The target is a DUF4878 domain-containing protein from Bacteroidota, and the chain used here may represent a single domain of it.

Target sequence: MTKRIFSIFLIALVFISCNNNEKPTTAIDTGRLFIRTTLDGNFTDAEPLLYKDTINIELFDSYKNFYNSHISEADKKSYKESDYTINKYQDLNDSTAVINYSNSYMKKPMEVKIIRDKGEWKIDFKHTSAGNTSN

The site centres on a largely helical stretch of the target from T54 to H70, where the hydrophobic I55, L59, Y63 and F66 lie among polar and acidic residues. Target I71, Y79, Y105, M106, K108, M110 and the loop from F125 to S129 complete the surface. The starting design is a minibinder of 63 residues with three helices.

Starting sequence: DEERLEKILSSMPEPQLRRMLRVVEKVLEMGGETIEAASPETREEIQQILNFIAFLYDMQNPQ

All structures and outcomes described here are computational predictions and may not reflect real binding. Each mutant is made from the best design so far and compared with it.

## Mutant 1: K7R, A37E and F55Q

Bearing K7R, A37E and F55Q, the binder is predicted to bind much more strongly. In its third helix, F55 lies against target Y63, M110 and S129, whereas the polar glutamine touches only M110. In the first helix, position 7 loses its contacts with target H70, and loop position 37 has no steady partner before or after. The binder shifts, bringing its M12 to target F66 and its P13 to target H70. No single replacement can be credited, and all three are carried forward.

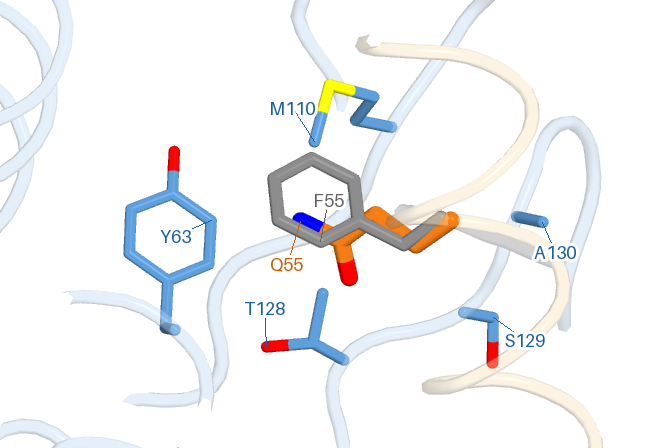
F55Q, with the old side chain in gray, the new one in orange and target Y63, M110, T128, S129 and A130 in blue. These views use one predicted model apiece and draw its polar contacts as dashes; the discussion ignores those that don't recur across predictions.

## Mutant 2: Q48P and M59L

When introduced into the third helix, Q48P and M59L greatly impair predicted binding. Beforehand, binder Q48 touches target H127, while binder M59 nestles among target Y63, F66, I71 and Y79, with a backbone hydrogen bond to Y79. The mutant cannot be placed reliably on the target, so its contacts are unknown.

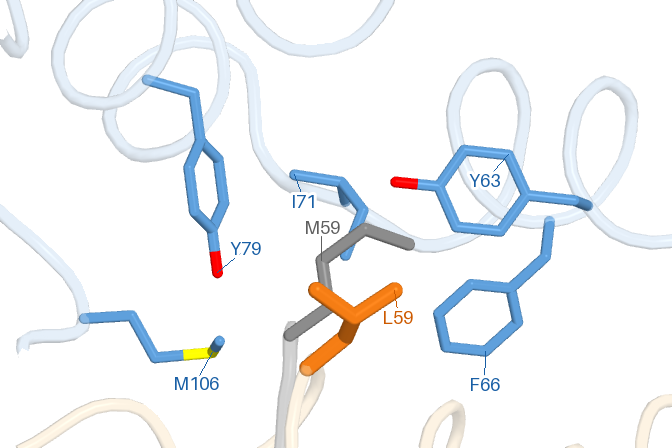
M59L with target Y63, F66, I71, Y79 and M106.

## Mutant 3: Q48P

Consider Q48P alone, which is expected to hurt binding severely. The proline touches target K126 instead of H127, and binder K26 and V27 lose their respective contacts with target E58 and I55. Proline lacks the amide hydrogen used in helical hydrogen bonding, so it may alter how the helices sit in this particular design.

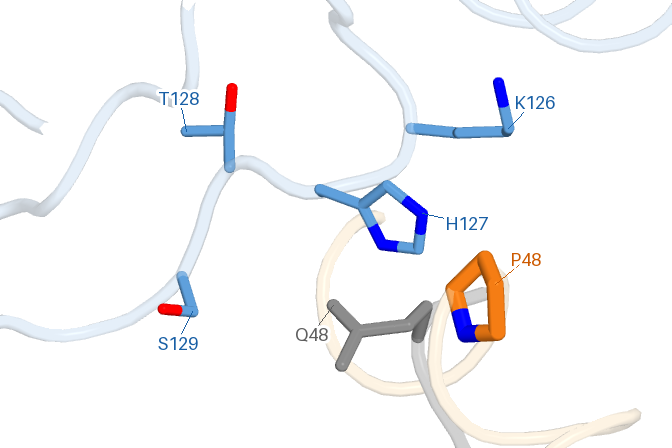
Q48P beside target K126 to S129.

## Mutant 4: M12F, P13T and F52L

Bearing M12F, P13T and F52L, the binder is modelled to bind far less strongly. Its loop positions 12 and 13 leave target F66 for the vicinity of S62 as the complex rearranges. In the third helix, leucine keeps the contacts of binder F52 with target L59, Y63 and F125 but loses S62. Either region could be responsible.

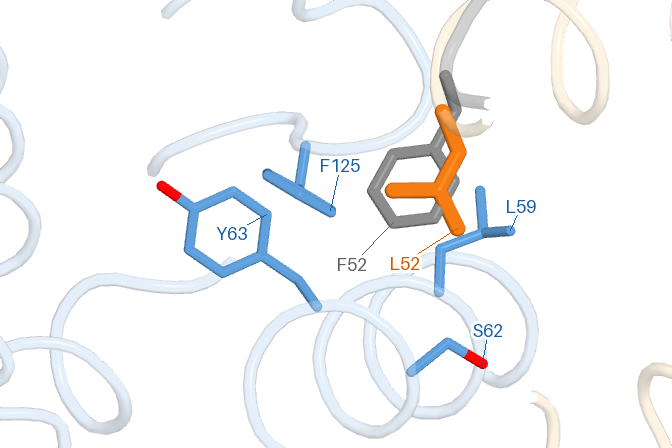
F52L with target L59, S62, Y63 and F125.

## Mutant 5: P13T, F52L and M59L

Introduced together, P13T, F52L and M59L sharply reduce predicted binding. They alter the binder's loop contact with target F66 and H70, along with two hydrophobic side chains that rest on target Y63. No dependable arrangement of the complex emerges, and the loss cannot be apportioned.

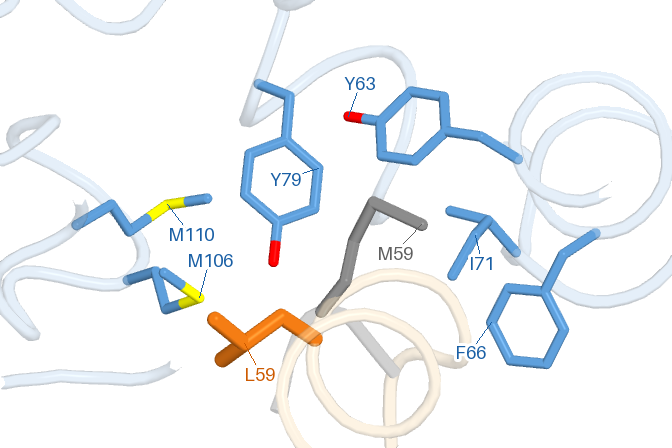
M59L, with the mutant laid onto the earlier design's pose, near target Y63, F66, I71 and Y79.

## Mutant 6: Q16A

We turn to Q16A, which is predicted to weaken binding greatly. Binder Q16, in the second helix, rests on target F66, whereas the short alanine only grazes target E58 and S62. The binder moves, so that its R7 and I8 meet target H70 and F66 in place of its P13 and M12. The glutamine may help to hold the previous orientation.

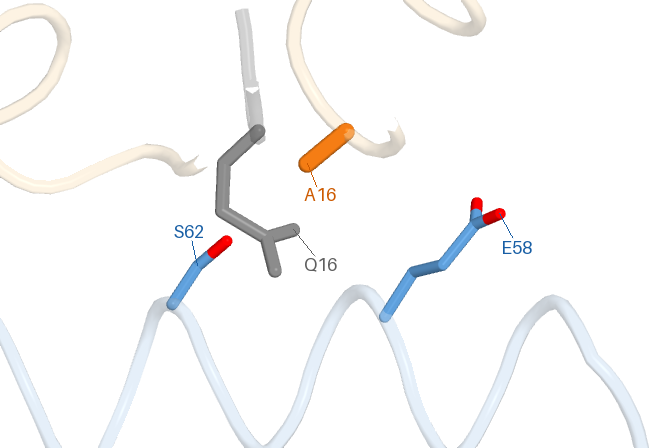
Q16A, with the old binder laid onto the new pose, near target E58 and S62.

## Mutant 7: Q16A and Q48P

Bearing both Q16A and Q48P, the binder is expected to bind more strongly, although each alone is very unfavourable. Its A16 again grazes target E58 and S62, its P48 meets target K126, and its R7 and I8 engage target H70 and F66. These contacts resemble those of the single mutants and do not explain the reversal. The two replacements may suit the shifted orientation only in combination, and both are carried forward.

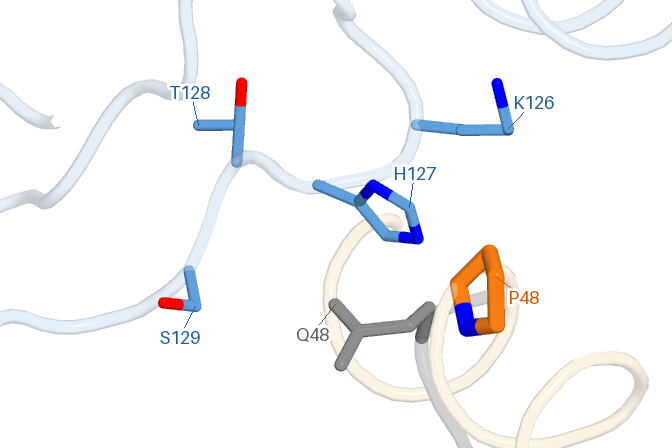
Q48P with target K126, H127, T128 and S129.

## Mutant 8: P13T

When introduced into this binder, P13T improves predicted binding. The loop proline simply rests on target S62, whereas threonine lies against target D61 and forms a backbone hydrogen bond with S62. Binder S11 also gains a hydrogen bond to target H70. Removing the proline ring plausibly frees the loop to fit this polar patch, and the replacement is kept.

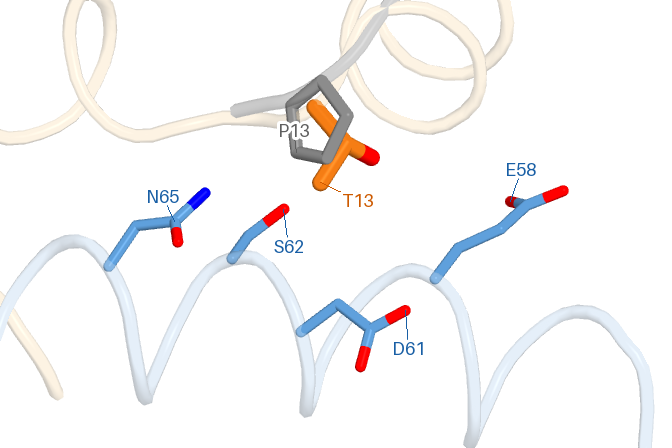
P13T with target E58, D61, S62 and N65.

## Mutant 9: R43A and M59L

Consider R43A with M59L, a pair computed to hurt binding severely. Position 43, in the binder's third helix, has no steady partner in either form. Leucine at 59 gives up the methionine's contacts with target Y63, I71 and Y79, and hydrogen bonds to target H70 and H127 also disappear. This points to M59L without isolating it.

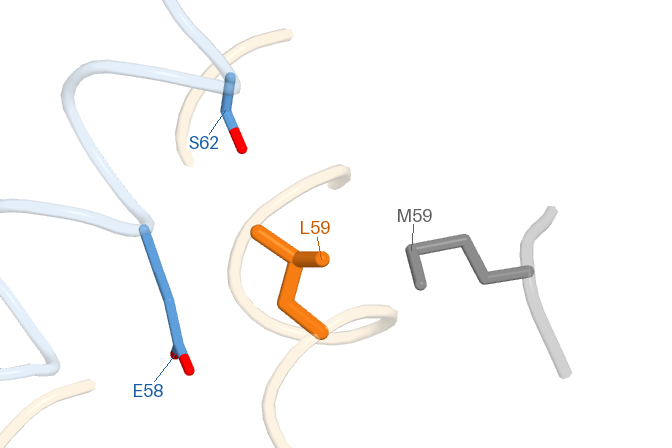
M59L, with the old binder laid onto the new pose, alongside target E58 and S62.

## Mutant 10: E6R, M12F and F52L

Carrying E6R, M12F and F52L, the binder is predicted to bind much less strongly. Position 6, in its first helix, remains without a steady contact. Its position 12 moves from target S62 to F66, and its position 52 loses target S62 and Y63. The binder also shifts, drawing its R7 and I8 away from target H70 and F66, so several losses may contribute.

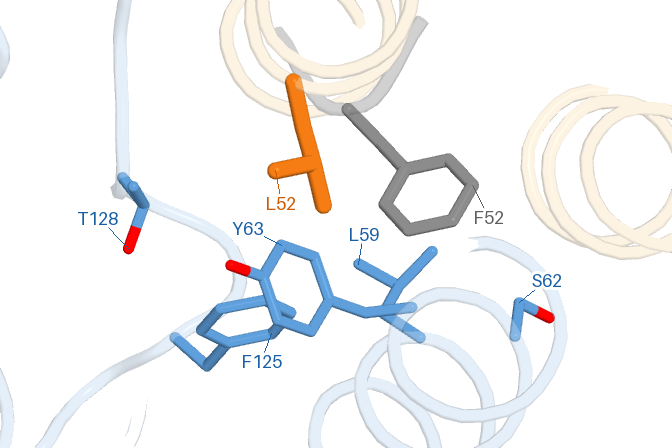
F52L with target L59, S62, Y63, F125 and T128.

## Mutant 11: F52L

Introduced alone, F52L greatly impairs modelled binding. Leucine still reaches target L59, Y63 and F125 but no longer S62. Binder S11 loses its hydrogen bond to target H70, and binder A16 parts from target E58. Hydrophobicity alone therefore seems insufficient, and the broad phenyl ring probably fills this partly aromatic pocket better than a smaller, branched side chain.

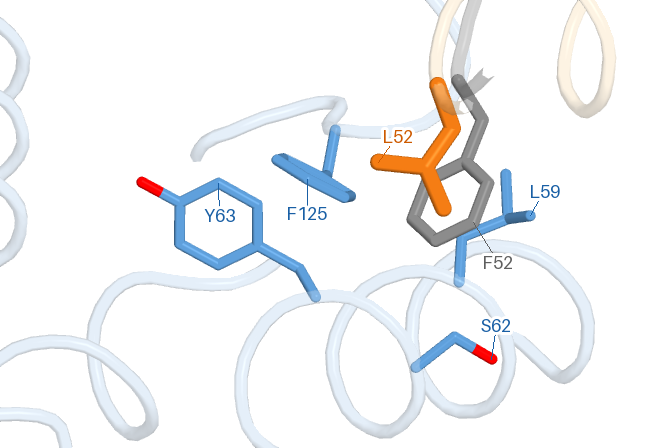
F52L among target L59, S62, Y63 and F125.

## Mutant 12: M59L

We turn to M59L by itself, which is expected to weaken binding greatly. Methionine lies against target Y63 and I71, with a backbone hydrogen bond to Y79, while leucine merely touches target Y79 and M106. Hydrogen bonds from binder S11 and E44 to target H70 and H127 are also lost. The two side chains are similar in size, so the reach and flexibility of unbranched methionine are probably what matter.

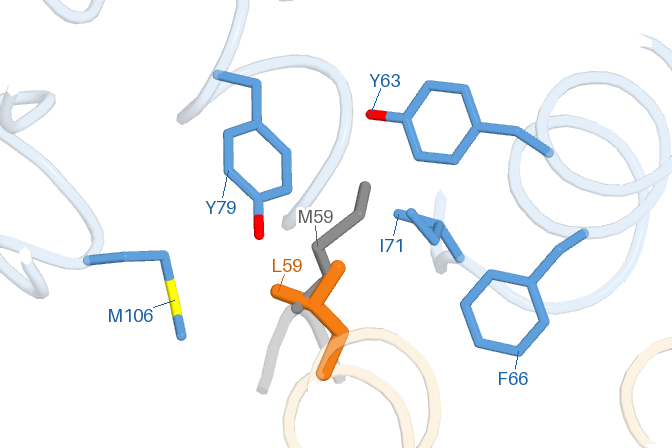
M59L among target Y63, F66, I71, Y79 and M106.

## Mutant 13: L17R, R43A and M59L

Bearing L17R, R43A and M59L, the binder has far weaker predicted binding. Its L17 and R43 have no steady contacts to lose, and the mutant's position on the target is uncertain. Since M59L is damaging alone, it could account for the result.

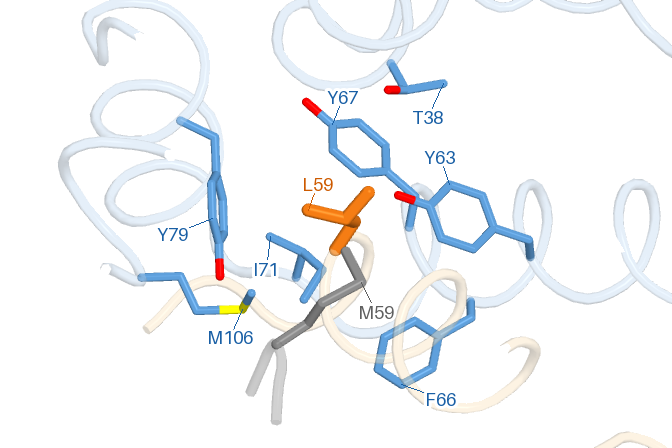
M59L, with the mutant laid onto the earlier design's pose, near target Y63, F66, Y67, I71 and Y79.

## Mutant 14: K26L

When introduced into the second helix, K26L has essentially no effect on predicted binding. Neither lysine nor leucine makes a lasting target contact in this design, which is consistent with the charge being dispensable. The replacement is not kept.

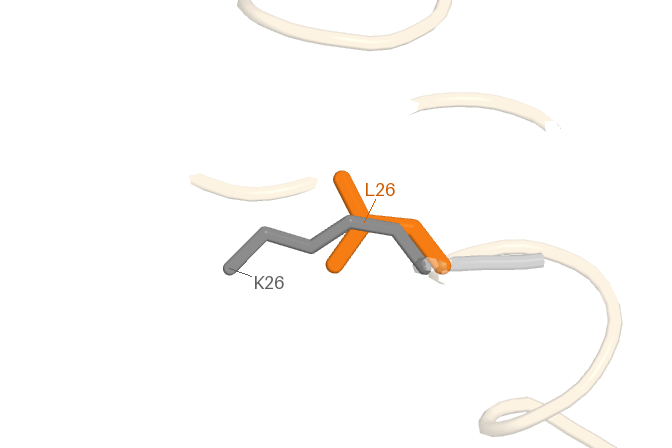
K26L, with no target residue close enough to be drawn.

## Mutant 15: R19H and E44M

Consider R19H with E44M, which together are modelled to hurt binding severely. In the binder's second helix, histidine still touches target I55 but loses the arginine's salt bridge to target E58. In the third, methionine loses the glutamate's hydrogen bond to target H127. Either polar loss could matter, and added packing between binder M59 and target Y79 does not compensate.

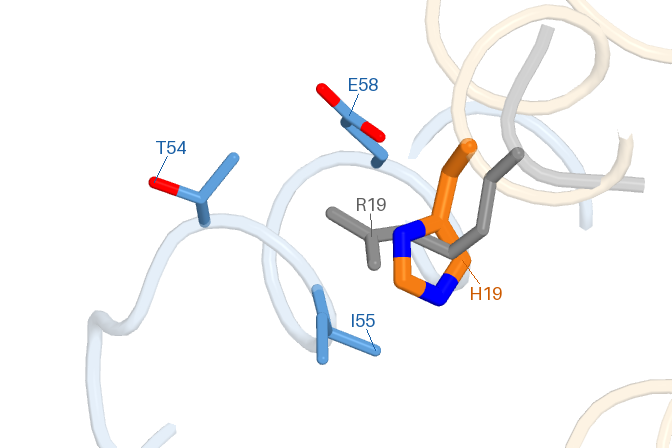
R19H with target T54, I55 and E58.

## Mutant 16: L17R

Bearing L17R, the binder is expected to bind with about the same strength. This second-helix position has no steady target contact as either leucine or arginine, which probably explains why a charge is tolerated. The best design so far is unchanged.

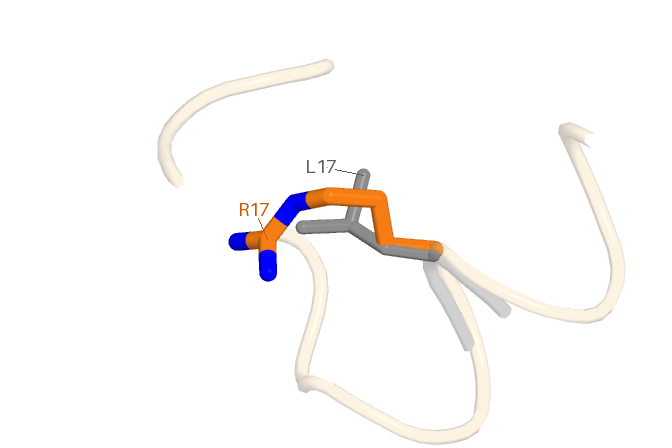
L17R, with no target residue near enough to appear.

## Mutant 17: V27L and M59L

When introduced together, V27L and M59L greatly impair computed binding. Binder V27, in the second helix, has no lasting contact beforehand, and the mutant yields no trustworthy placement. Disturbing the fit of binder M59 against target Y63 and I71 is a plausible cause, while the effect of V27L remains unknown.

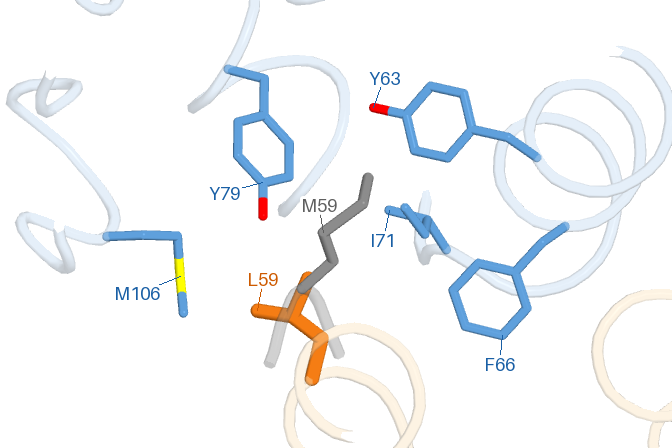
M59L beside target Y63, F66, I71, Y79 and M106.

## Mutant 18: T13H

We turn to T13H, which is predicted to weaken binding greatly. Histidine keeps neither the threonine's packing against target D61 nor its backbone hydrogen bond to target S62. Binder M12, A16 and E44 also lose their contacts with target S62, E58 and H127, respectively. The ring may be too bulky for the loop to lie close to the target helix.

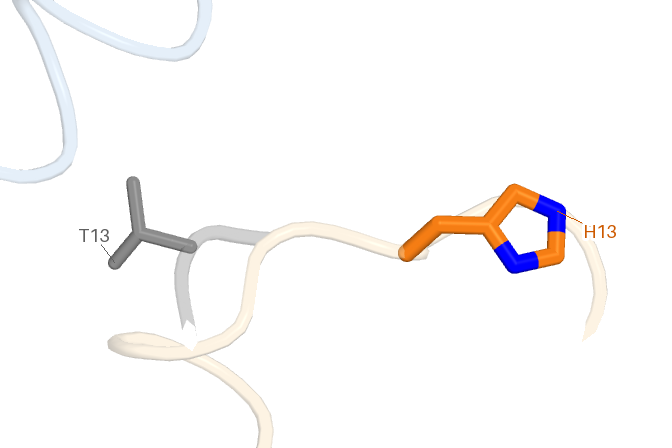
T13H, with the old binder laid onto the new pose and no target residue close enough to be drawn.

## Mutant 19: M12F and E44L

Carrying M12F and E44L, the binder is computed to bind far less strongly. Phenylalanine only brushes target S62, against which the loop methionine rests, and the nonpolar leucine cannot reproduce the glutamate's hydrogen bond to target H127. Neither replacement is tested alone, so their contributions are unresolved.

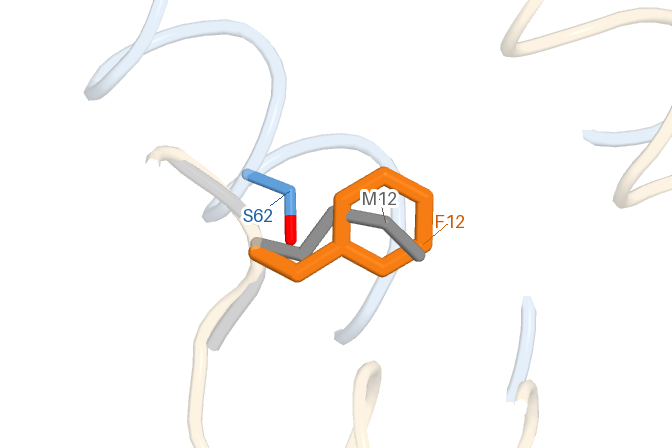
M12F beside target S62.

## The resulting design and the preferences of the site

The best design overall is mutant 8, which carries K7R, P13T, Q16A, A37E, Q48P and F55Q. It is predicted to bind far more strongly than the starting design, and its interface is modelled with confidence.

Final sequence: DEERLERILSSMTEPALRRMLRVVEKVLEMGGETIEEASPETREEIQPILNFIAQLYDMQNPQ

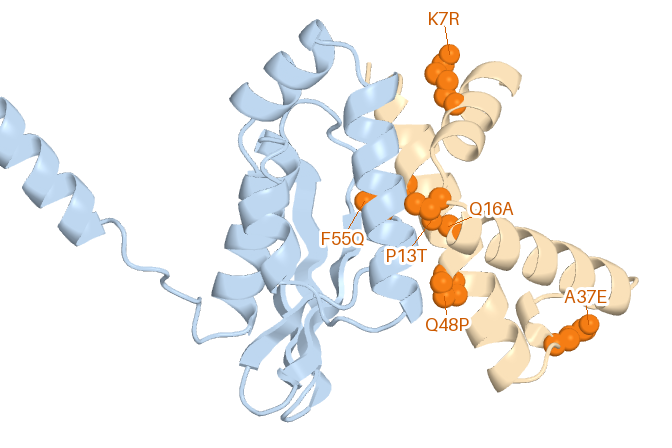
The whole final complex, with the target in pale blue, the binder in pale orange and side chains that differ from the start as orange spheres.

The predictions favour a hydrophobic centre supplied by the binder's third helix: phenylalanine at 52 against target L59, S62, Y63 and F125, and methionine at 59 against target Y63 and I71. Binder I8, L56 and Q60 cover target F66, and binder D58 pairs with target K108, although these four positions are never varied. Glutamine at binder position 55 is compatible with target M110, but its benefit is not separated from those of K7R and A37E.

Around this centre, the predictions favour polar contacts. At binder position 13, threonine suits target D61 and S62 better than proline or histidine. Binder R19 and E44, facing target E58 and H127, appear worth retaining, though the evidence comes only from combined replacements. Alanine at binder position 16 and proline at 48 are favoured as a pair, while positions 17 and 26 tolerate the replacements tried. The changes to avoid, on these predictions, are introducing only one member of that pair, placing histidine at binder position 13, stripping the charged partners from the rim of the interface, and treating leucine as an equivalent of the binder's F52 or M59.